User: The target is a bacterial response regulatory domain-containing protein, possibly just one domain of it: MNMHTHRKNKPVSILLVEDDDGDAKAVQRAFSAARINNPMIRLTNGARALEYLRQETEAVPPRRYILLVDVNMPLMDGHELVAKLRETPELKRSIVFMLTTSSDRCDIDTAYDNQVAGYILKQTAGRDFLKLMEMLGGFWRLVEVPEIIAKSGHI

The starting design is an 86-residue minibinder: SKGIYQILILEVVRGMLEFAKAVSFRLAKSTILYNIMLTKETLKKAGTPDANEQYEKVSELEKKLKKAKNKKELIKALEEFIKELE

Predicted structure:
Amino acid sequence: MNMHTHRKNKPVSILLVEDDDGDAKAVQRAFSAARINNPMIRLTNGARALEYLRQETEAVPPRRYILLVDVNMPLMDGHELVAKLRETPELKRSIVFMLTTSSDRCDIDTAYDNQVAGYILKQTAGRDFLKLMEMLGGFWRLVEVPEIIAKSGHI
Amino acid sequence: SKGIYQILILEVVRGMLEFAKAVSFRLAKSTILYNIMLTKETLKKAGTPDANEQYEKVSELEKKLKKAKNKKELIKALEEFIKELE
């Protein structure tokens, strides 16, 4: 079978910021059950996530990623992490979904005011992520237009 | 003829429409508005005449999406935008 395109988007990495081992495993199982093959990197708290994203560790962050951030974490909760990301110029456009166990925090105005894409229930995160990735397909192609033109535009 | 940004914006908004049909109103509206914000920033960075034209059209769509009070209104705004751009 001939693969007919070389501009297949590189996989978007999932950065899971979750301090609770049980909840992290539950999210991982939900993604596995949904047959999501995207790489998942777990960061155990907000401070570790910031260090990683600011390239203050030996590991290099992926070029494209989506953050899944637990709302309730000790020391630096999910909203505090987002505030720090928005203050950092190279990170302020990071796509963030908050993970919650309650639909009470899924208010549209709260998501907009806190500059997050939305609130996803941990128990349905896999299915919601699949639908999100389908929606974002066009967006990733839009972002890559300058790169596509550069590769094809030797003329 | 259609420029590359017009073609891609149609693809982006068609994806938003399908998402809006598939998930709750609250998740759809918040996620779509966030993606609109990122789309506008991408168009602004590109800065070509085509990208600038699409930026203005997406900005008008954004205003309508912010006013939507339910899934039906959200879907209607997206469908009308697609029809006008096709």

How does it sit on the target?

Advisor: It uses two helices. The first lies along the target's helical stretch from Lys131 to Val145. The second reaches from the target's Ile108 past Ala117 to Ile95 and Leu142, with binder Ser30 and Thr31 hydrogen-bonding to the Ala117 backbone. All structures and outcomes here are computed predictions about the interface, not measurements.

User: Binder Tyr34 hydrogen-bonds to the target's Arg86 and Ser94 backbone, and rests against Ile95 and Gln115 through Ala117. What happens with Y34I plus S30F, at the serine bonded to Ala117?

Advisor: The mutant is far less likely to bind, by the model, which finds no reliable placement for it. Removing the hydrogen-bonding hydroxyls or crowding position 30 could be responsible, but the effects can't be separated.

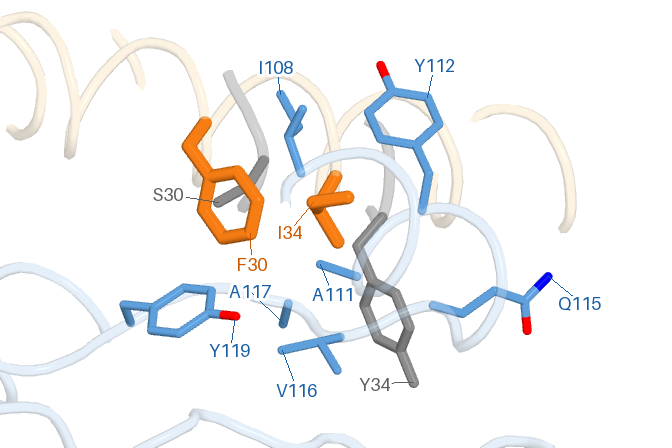
S30F and Y34I near target Ile108, Val116 and Ala117, with old side chains gray, new ones orange and target residues blue. In every panel, a dashed line is a polar contact in that particular model; only those that persist from model to model count as bonds in the text.

User: Binder Val12 touches the target's Gly138, and binder Met16 its Met135. What about V12I with M16Y?

Advisor: That is a large predicted loss. Ile12 additionally reaches the target's Phe139 and Leu142, while Tyr16 stays on Met135. One or both larger side chains may fit poorly despite the added contact.

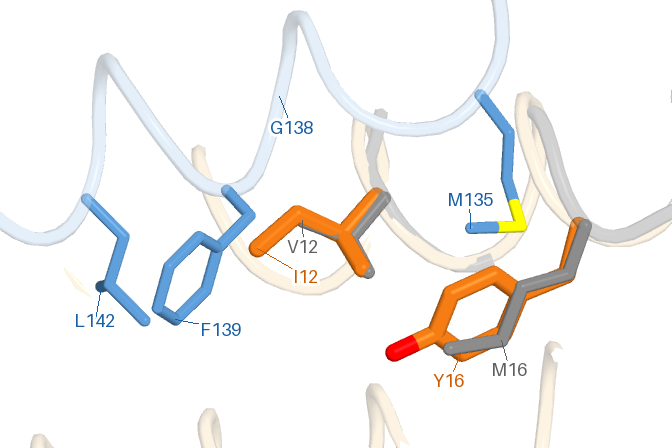
V12I and M16Y beside target Met135, Gly138, Phe139 and Leu142.

User: Binder Arg26 lies against the target's Ile108. How does R26L fare?

Advisor: The model rates it less likely to bind. Leu26 only grazes the target's Arg105, Cys106 and Asp107, so losing the contact with Ile108 may be the cost.

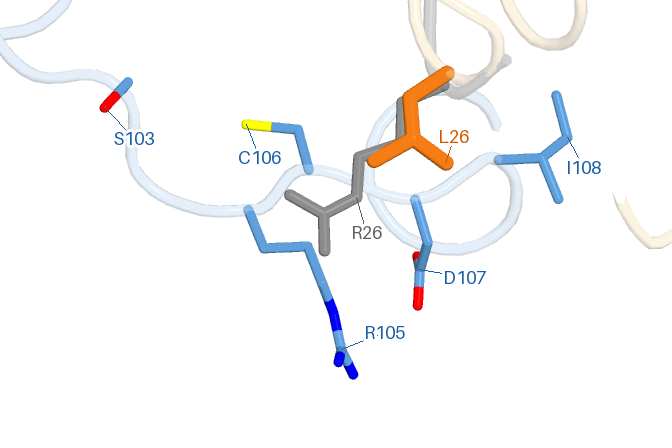
R26L with target Arg105, Cys106, Asp107 and Ile108.

User: Binder Phe25 also leans on that isoleucine. What does F25K do?

Advisor: It brings a large predicted loss. Lys25 finds no lasting contact with the target, probably because a flexible, charged side chain covers Ile108 less well than an aromatic ring.

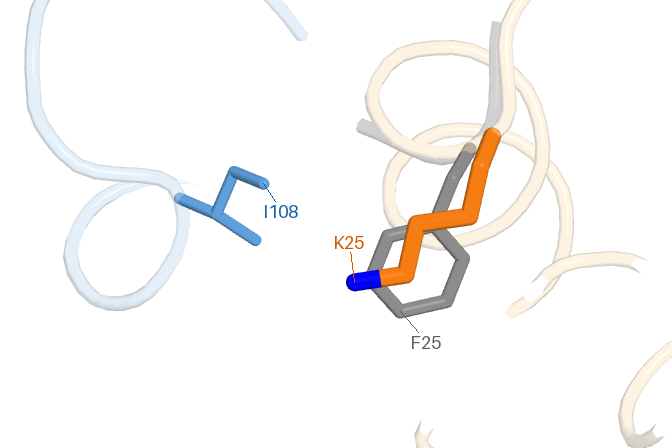
F25K beside target Ile108.

User: Still on the starting design, what about R26P with E41D? Binder Arg26 touches target Ile108, and binder Glu41 just brushes target Arg93.

Advisor: This mutant is more likely to bind, by the model, and becomes the best design so far. Pro26 keeps the Ile108 contact, and Asp41 forms a salt bridge with Arg93. Proline may steady the start of the second helix, and the shorter acid may place its charge better, but neither can be credited alone.

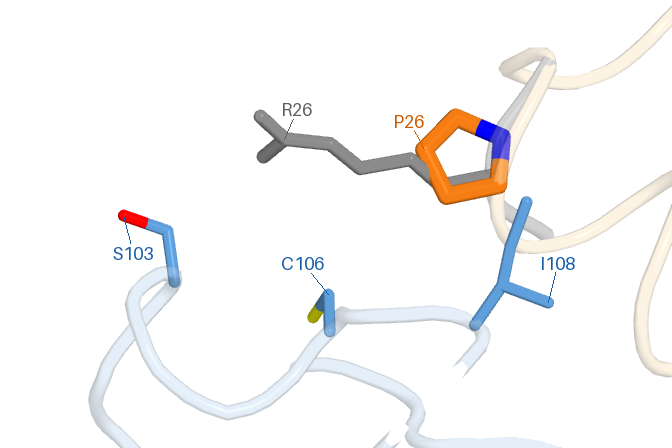
R26P with target Ser103, Cys106 and Ile108.

User: With both carried forward, what does L8E do? Binder Leu8 sits against the target's Arg141 and Leu142.

Advisor: The predicted loss is large, and no dependable bound arrangement emerges. Although glutamate could in principle pair with Arg141, the site seems to need leucine's nonpolar surface.

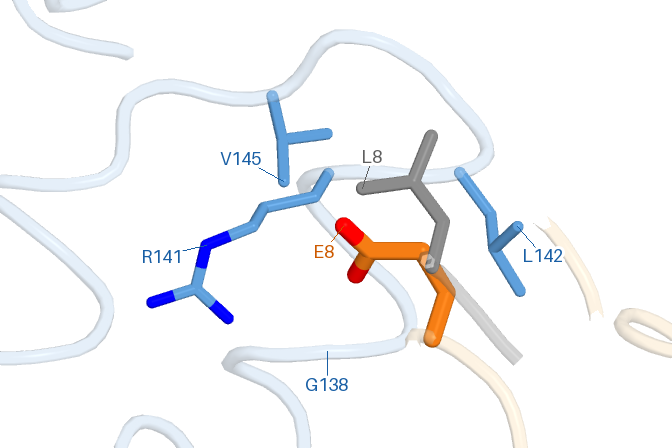
L8E near target Gly138, Arg141, Leu142 and Val145.

User: Binder Tyr5 rests on the target's Leu142 and Val145. And Y5F?

Advisor: Predicted binding is essentially unchanged, so tyrosine stays. Phe5 keeps those contacts and reaches target Ile149. Elsewhere, binder Val12 picks up target Leu142 and binder Thr42 target Pro146, while binder Leu8 leaves target Arg141. The hydroxyl appears dispensable.

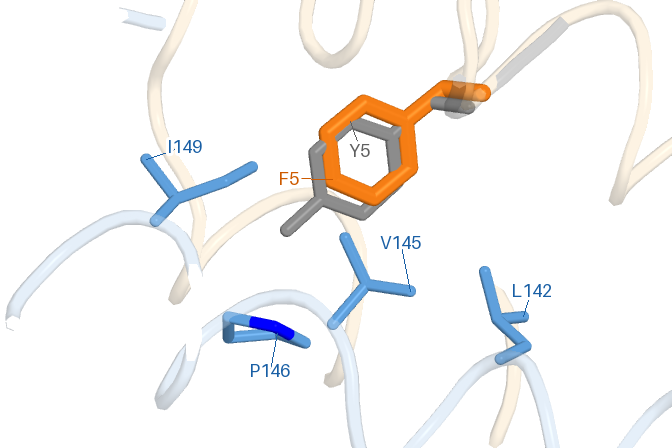
Y5F with target Leu142, Val145, Pro146 and Ile149.

User: Binder Phe19 nestles among the target's Lys131, Leu132 and Met135. What comes of F19M?

Advisor: By the model, binding becomes far less likely, and the binder's position is uncertain. Methionine is also hydrophobic, which suggests that the ring's breadth and rigidity matter here.

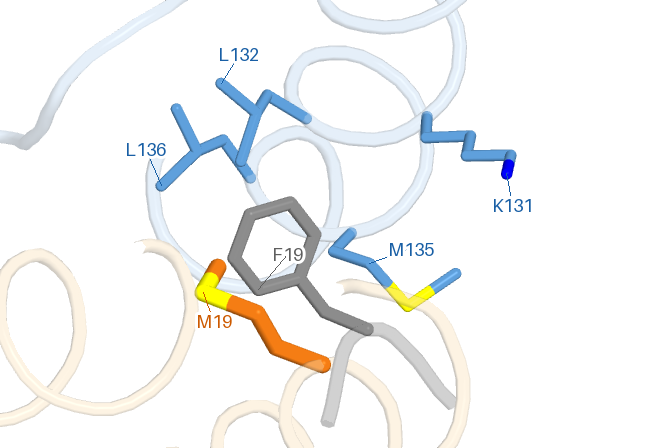
F19M among target Lys131, Leu132, Met135 and Leu136.

User: How about T42F, where binder Thr42 touches the target's Leu142 and Val143?

Advisor: A large loss is predicted. Phe42 keeps Val143 but trades Leu142 for the target's Phe139, and binder Ser30 gains contact with target Ile108. The ring may be too bulky, though the contacts don't explain so large a drop.

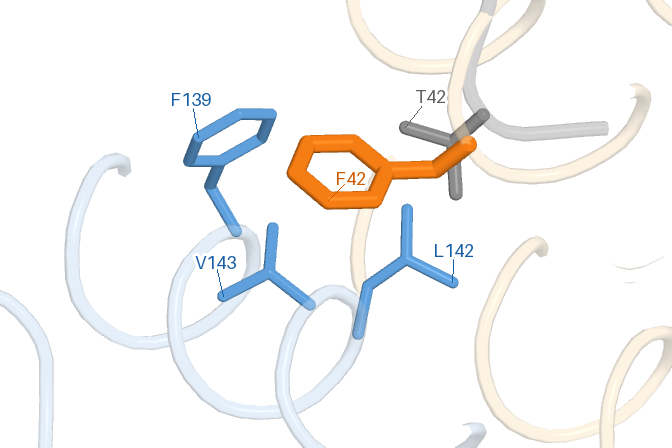
T42F beside target Phe139, Leu142 and Val143.

User: Binder Tyr34 still bonds to the target's Arg86 and Ser94 and touches Ile95, Val116 and Ala117. What does Y34H do?

Advisor: It gives a predicted gain and joins the best design so far. His34 keeps only the Ala117 contact, while binder Asn35 now meets target Phe139. The smaller ring may let the helix settle differently, but the contacts don't readily explain a gain that comes with lost hydrogen bonds.

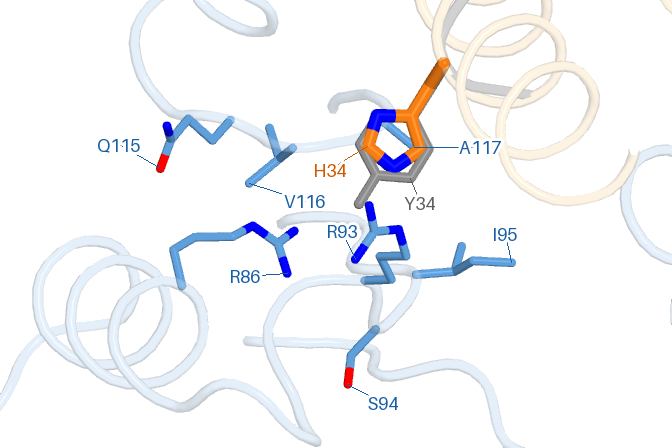
Y34H with target Arg86, Ser94, Ile95, Val116 and Ala117.

User: Binder Val23, in the loop, touches target Lys131, and binder Thr39 touches target Leu142. What about V23D with T39Y?

Advisor: The pair is far less likely to bind, by the model, and has no trustworthy docked structure. Aspartate may give up useful nonpolar contact, or tyrosine may crowd the interface. Either or both could be at fault.

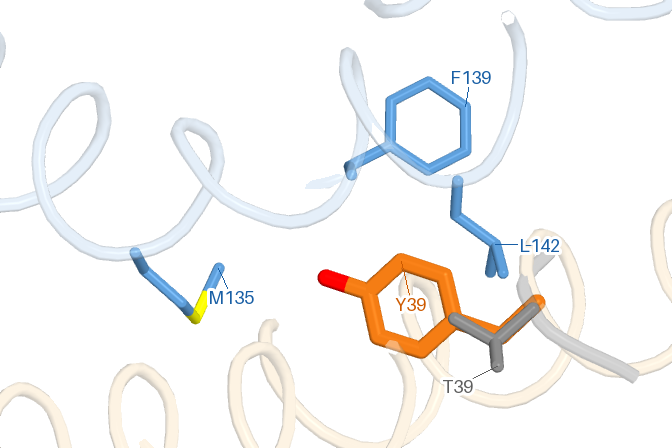
T39Y near target Met135, Phe139 and Leu142.

User: Binder Glu11 touches the target's Gly138 and forms a salt bridge with its Arg141. What follows from E11R?

Advisor: A large predicted loss follows. Arg11 puts a positive charge close to Arg141, presumably turning attraction into repulsion.

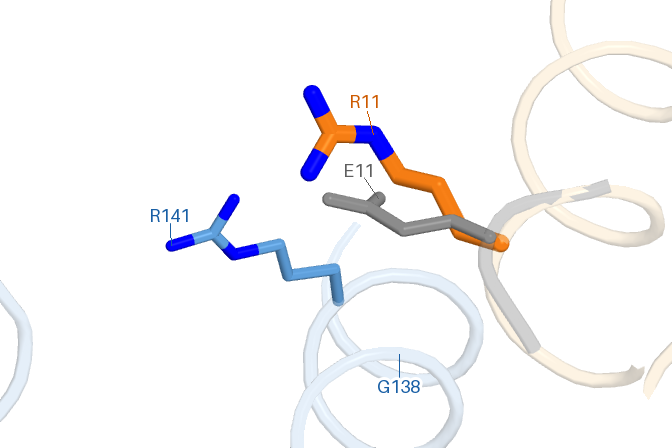
E11R beside target Gly138 and Arg141.

User: Binder His34 rests on target Ala117. How does H34I compare?

Advisor: It is less likely to bind, by the model, so histidine stays. The binder shifts, and Ile34 meets the target's Ile108, Ala111 and Tyr119. Binder Leu27 and Thr31 also engage Tyr119, and binder Ser30 meets target Cys106. However, binder Phe25 and Lys29 leave Ile108, and Leu27 leaves target Asp128. The branched nonpolar side chain seems to draw the helix toward another patch at the expense of existing contacts.

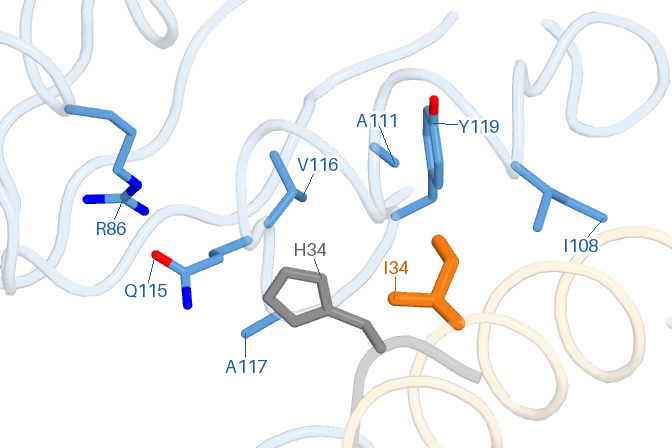
H34I with target Ile108, Ala111, Ala117 and Tyr119.

User: Binder Met16 lies on target Met135. What does M16F do?

Advisor: The model predicts a large loss. Phe16 still touches Met135, binder His34 gains target Val116, and binder Leu8 loses target Arg141. Methionine's slim, flexible chain probably fits better than a ring, which would also agree with the earlier mutant containing M16Y.

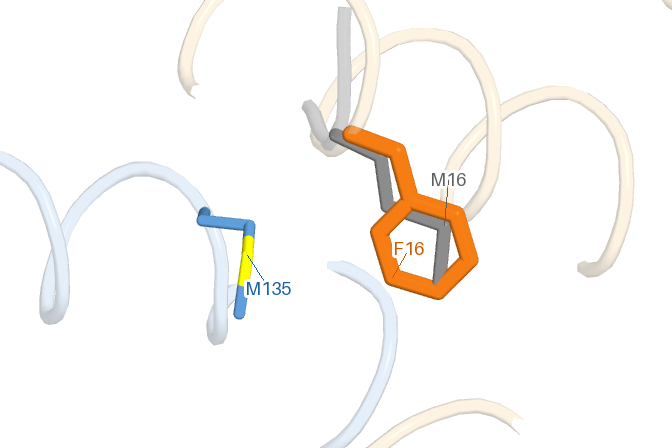
M16F beside target Met135.

User: Binder Asn35 contacts the target's Met135 and Phe139. And N35I?

Advisor: This is a predicted gain, and the substitution enters the best design so far. Ile35 keeps those partners and adds the target's Ile95 and Leu136. Binder His34 gains target Val116, while binder Thr31 loses Met135. This hydrophobic patch likely suits isoleucine better than a polar amide, which is costly to bury without hydrogen bonds.

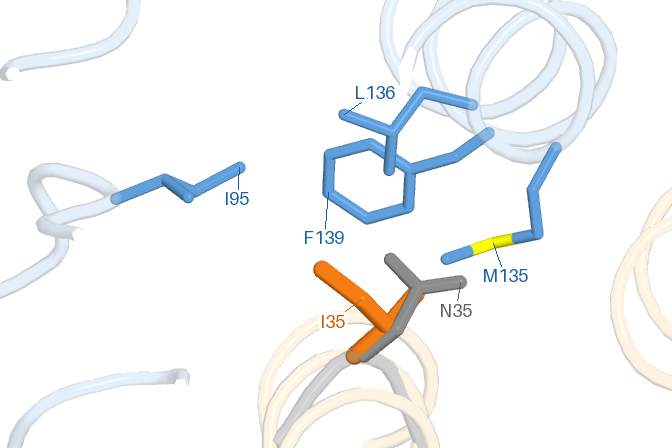
N35I among target Ile95, Met135, Leu136 and Phe139.

User: Binder Ala22 touches target Lys131. What happens with A22K?

Advisor: The mutant is about as likely to bind, by the model, and isn't kept. Lys22 stays against Lys131, adds a backbone hydrogen bond to it and forms a salt bridge with target Glu134, while binder Leu27 loses target Asp128. Competition from water may leave the new polar contacts worth little.

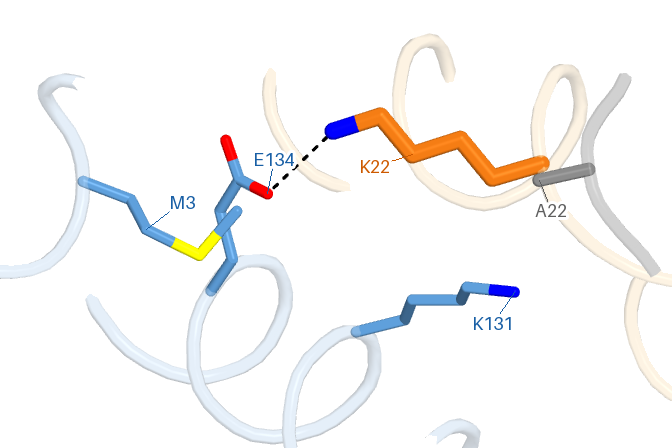
A22K with target Met3, Lys131 and Glu134.

User: Binder Gly15 hardly reaches target Met135, and binder His34 touches target Val116 and Ala117. What about G15N with H34Y?

Advisor: The prediction stays about level, so neither is carried forward. Asn15 lies against Met135, and Tyr34 recovers the target's Ile95 and its hydrogen bonds to Arg86 and Ser94. The substitutions might offset each other, or histidine's advantage might fade with Ile35 alongside it.

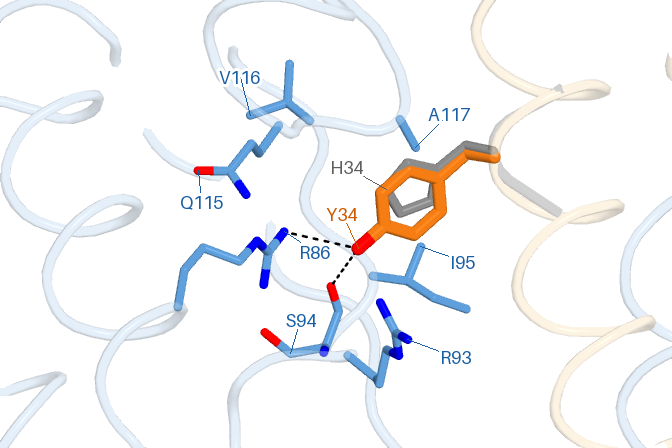
H34Y with target Arg86, Ser94, Ile95, Val116 and Ala117.

User: Which design is best overall?

Advisor: The one carrying R26P, Y34H, N35I and E41D, which the model places confidently and rates far more likely to bind than the start. Its sequence is: SKGIYQILILEVVRGMLEFAKAVSFPLAKSTILHIIMLTKDTLKKAGTPDANEQYEKVSELEKKLKKAKNKKELIKALEEFIKELE

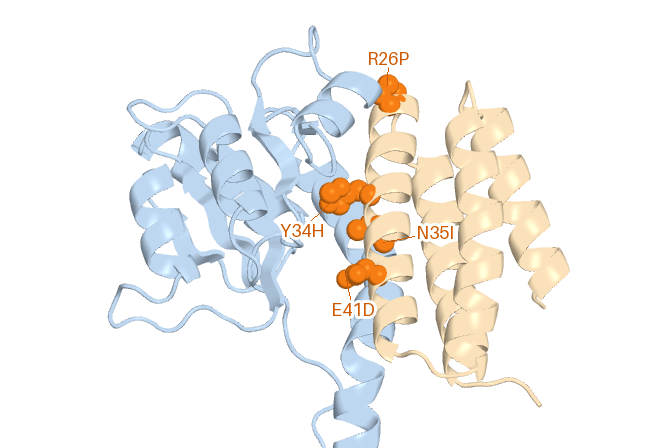
The final complex, with the target pale blue, the binder pale orange and side chains that differ from the start as orange spheres.

User: What does this target want from a binder?

Advisor: The predictions favor closely fitted nonpolar side chains along the target's helical face: binder Leu8 on Leu142, Met16 and an aromatic Phe19 around Met135, and Ile35 in the patch formed by target Ile95, Met135, Leu136 and Phe139. They also favor covering target Ile108, with a ring at binder position 25, and the best design retains the hydrogen bonds from its Ser30 and Thr31 to the target's Ala117 backbone.

Acids suit the target's arginines: binder Glu11 pairs with Arg141 and Asp41 with Arg93, although Asp41's benefit is seen only together with Pro26. At binder position 34, histidine is favored over isoleucine and, less conclusively, over tyrosine.

On the binder, the predictions argue against an acid at 8, a positive charge at 11 or 25, rings at 16 or 42, methionine at 19 and leucine at 26. They favor matching shape and chemistry over simply adding contacts.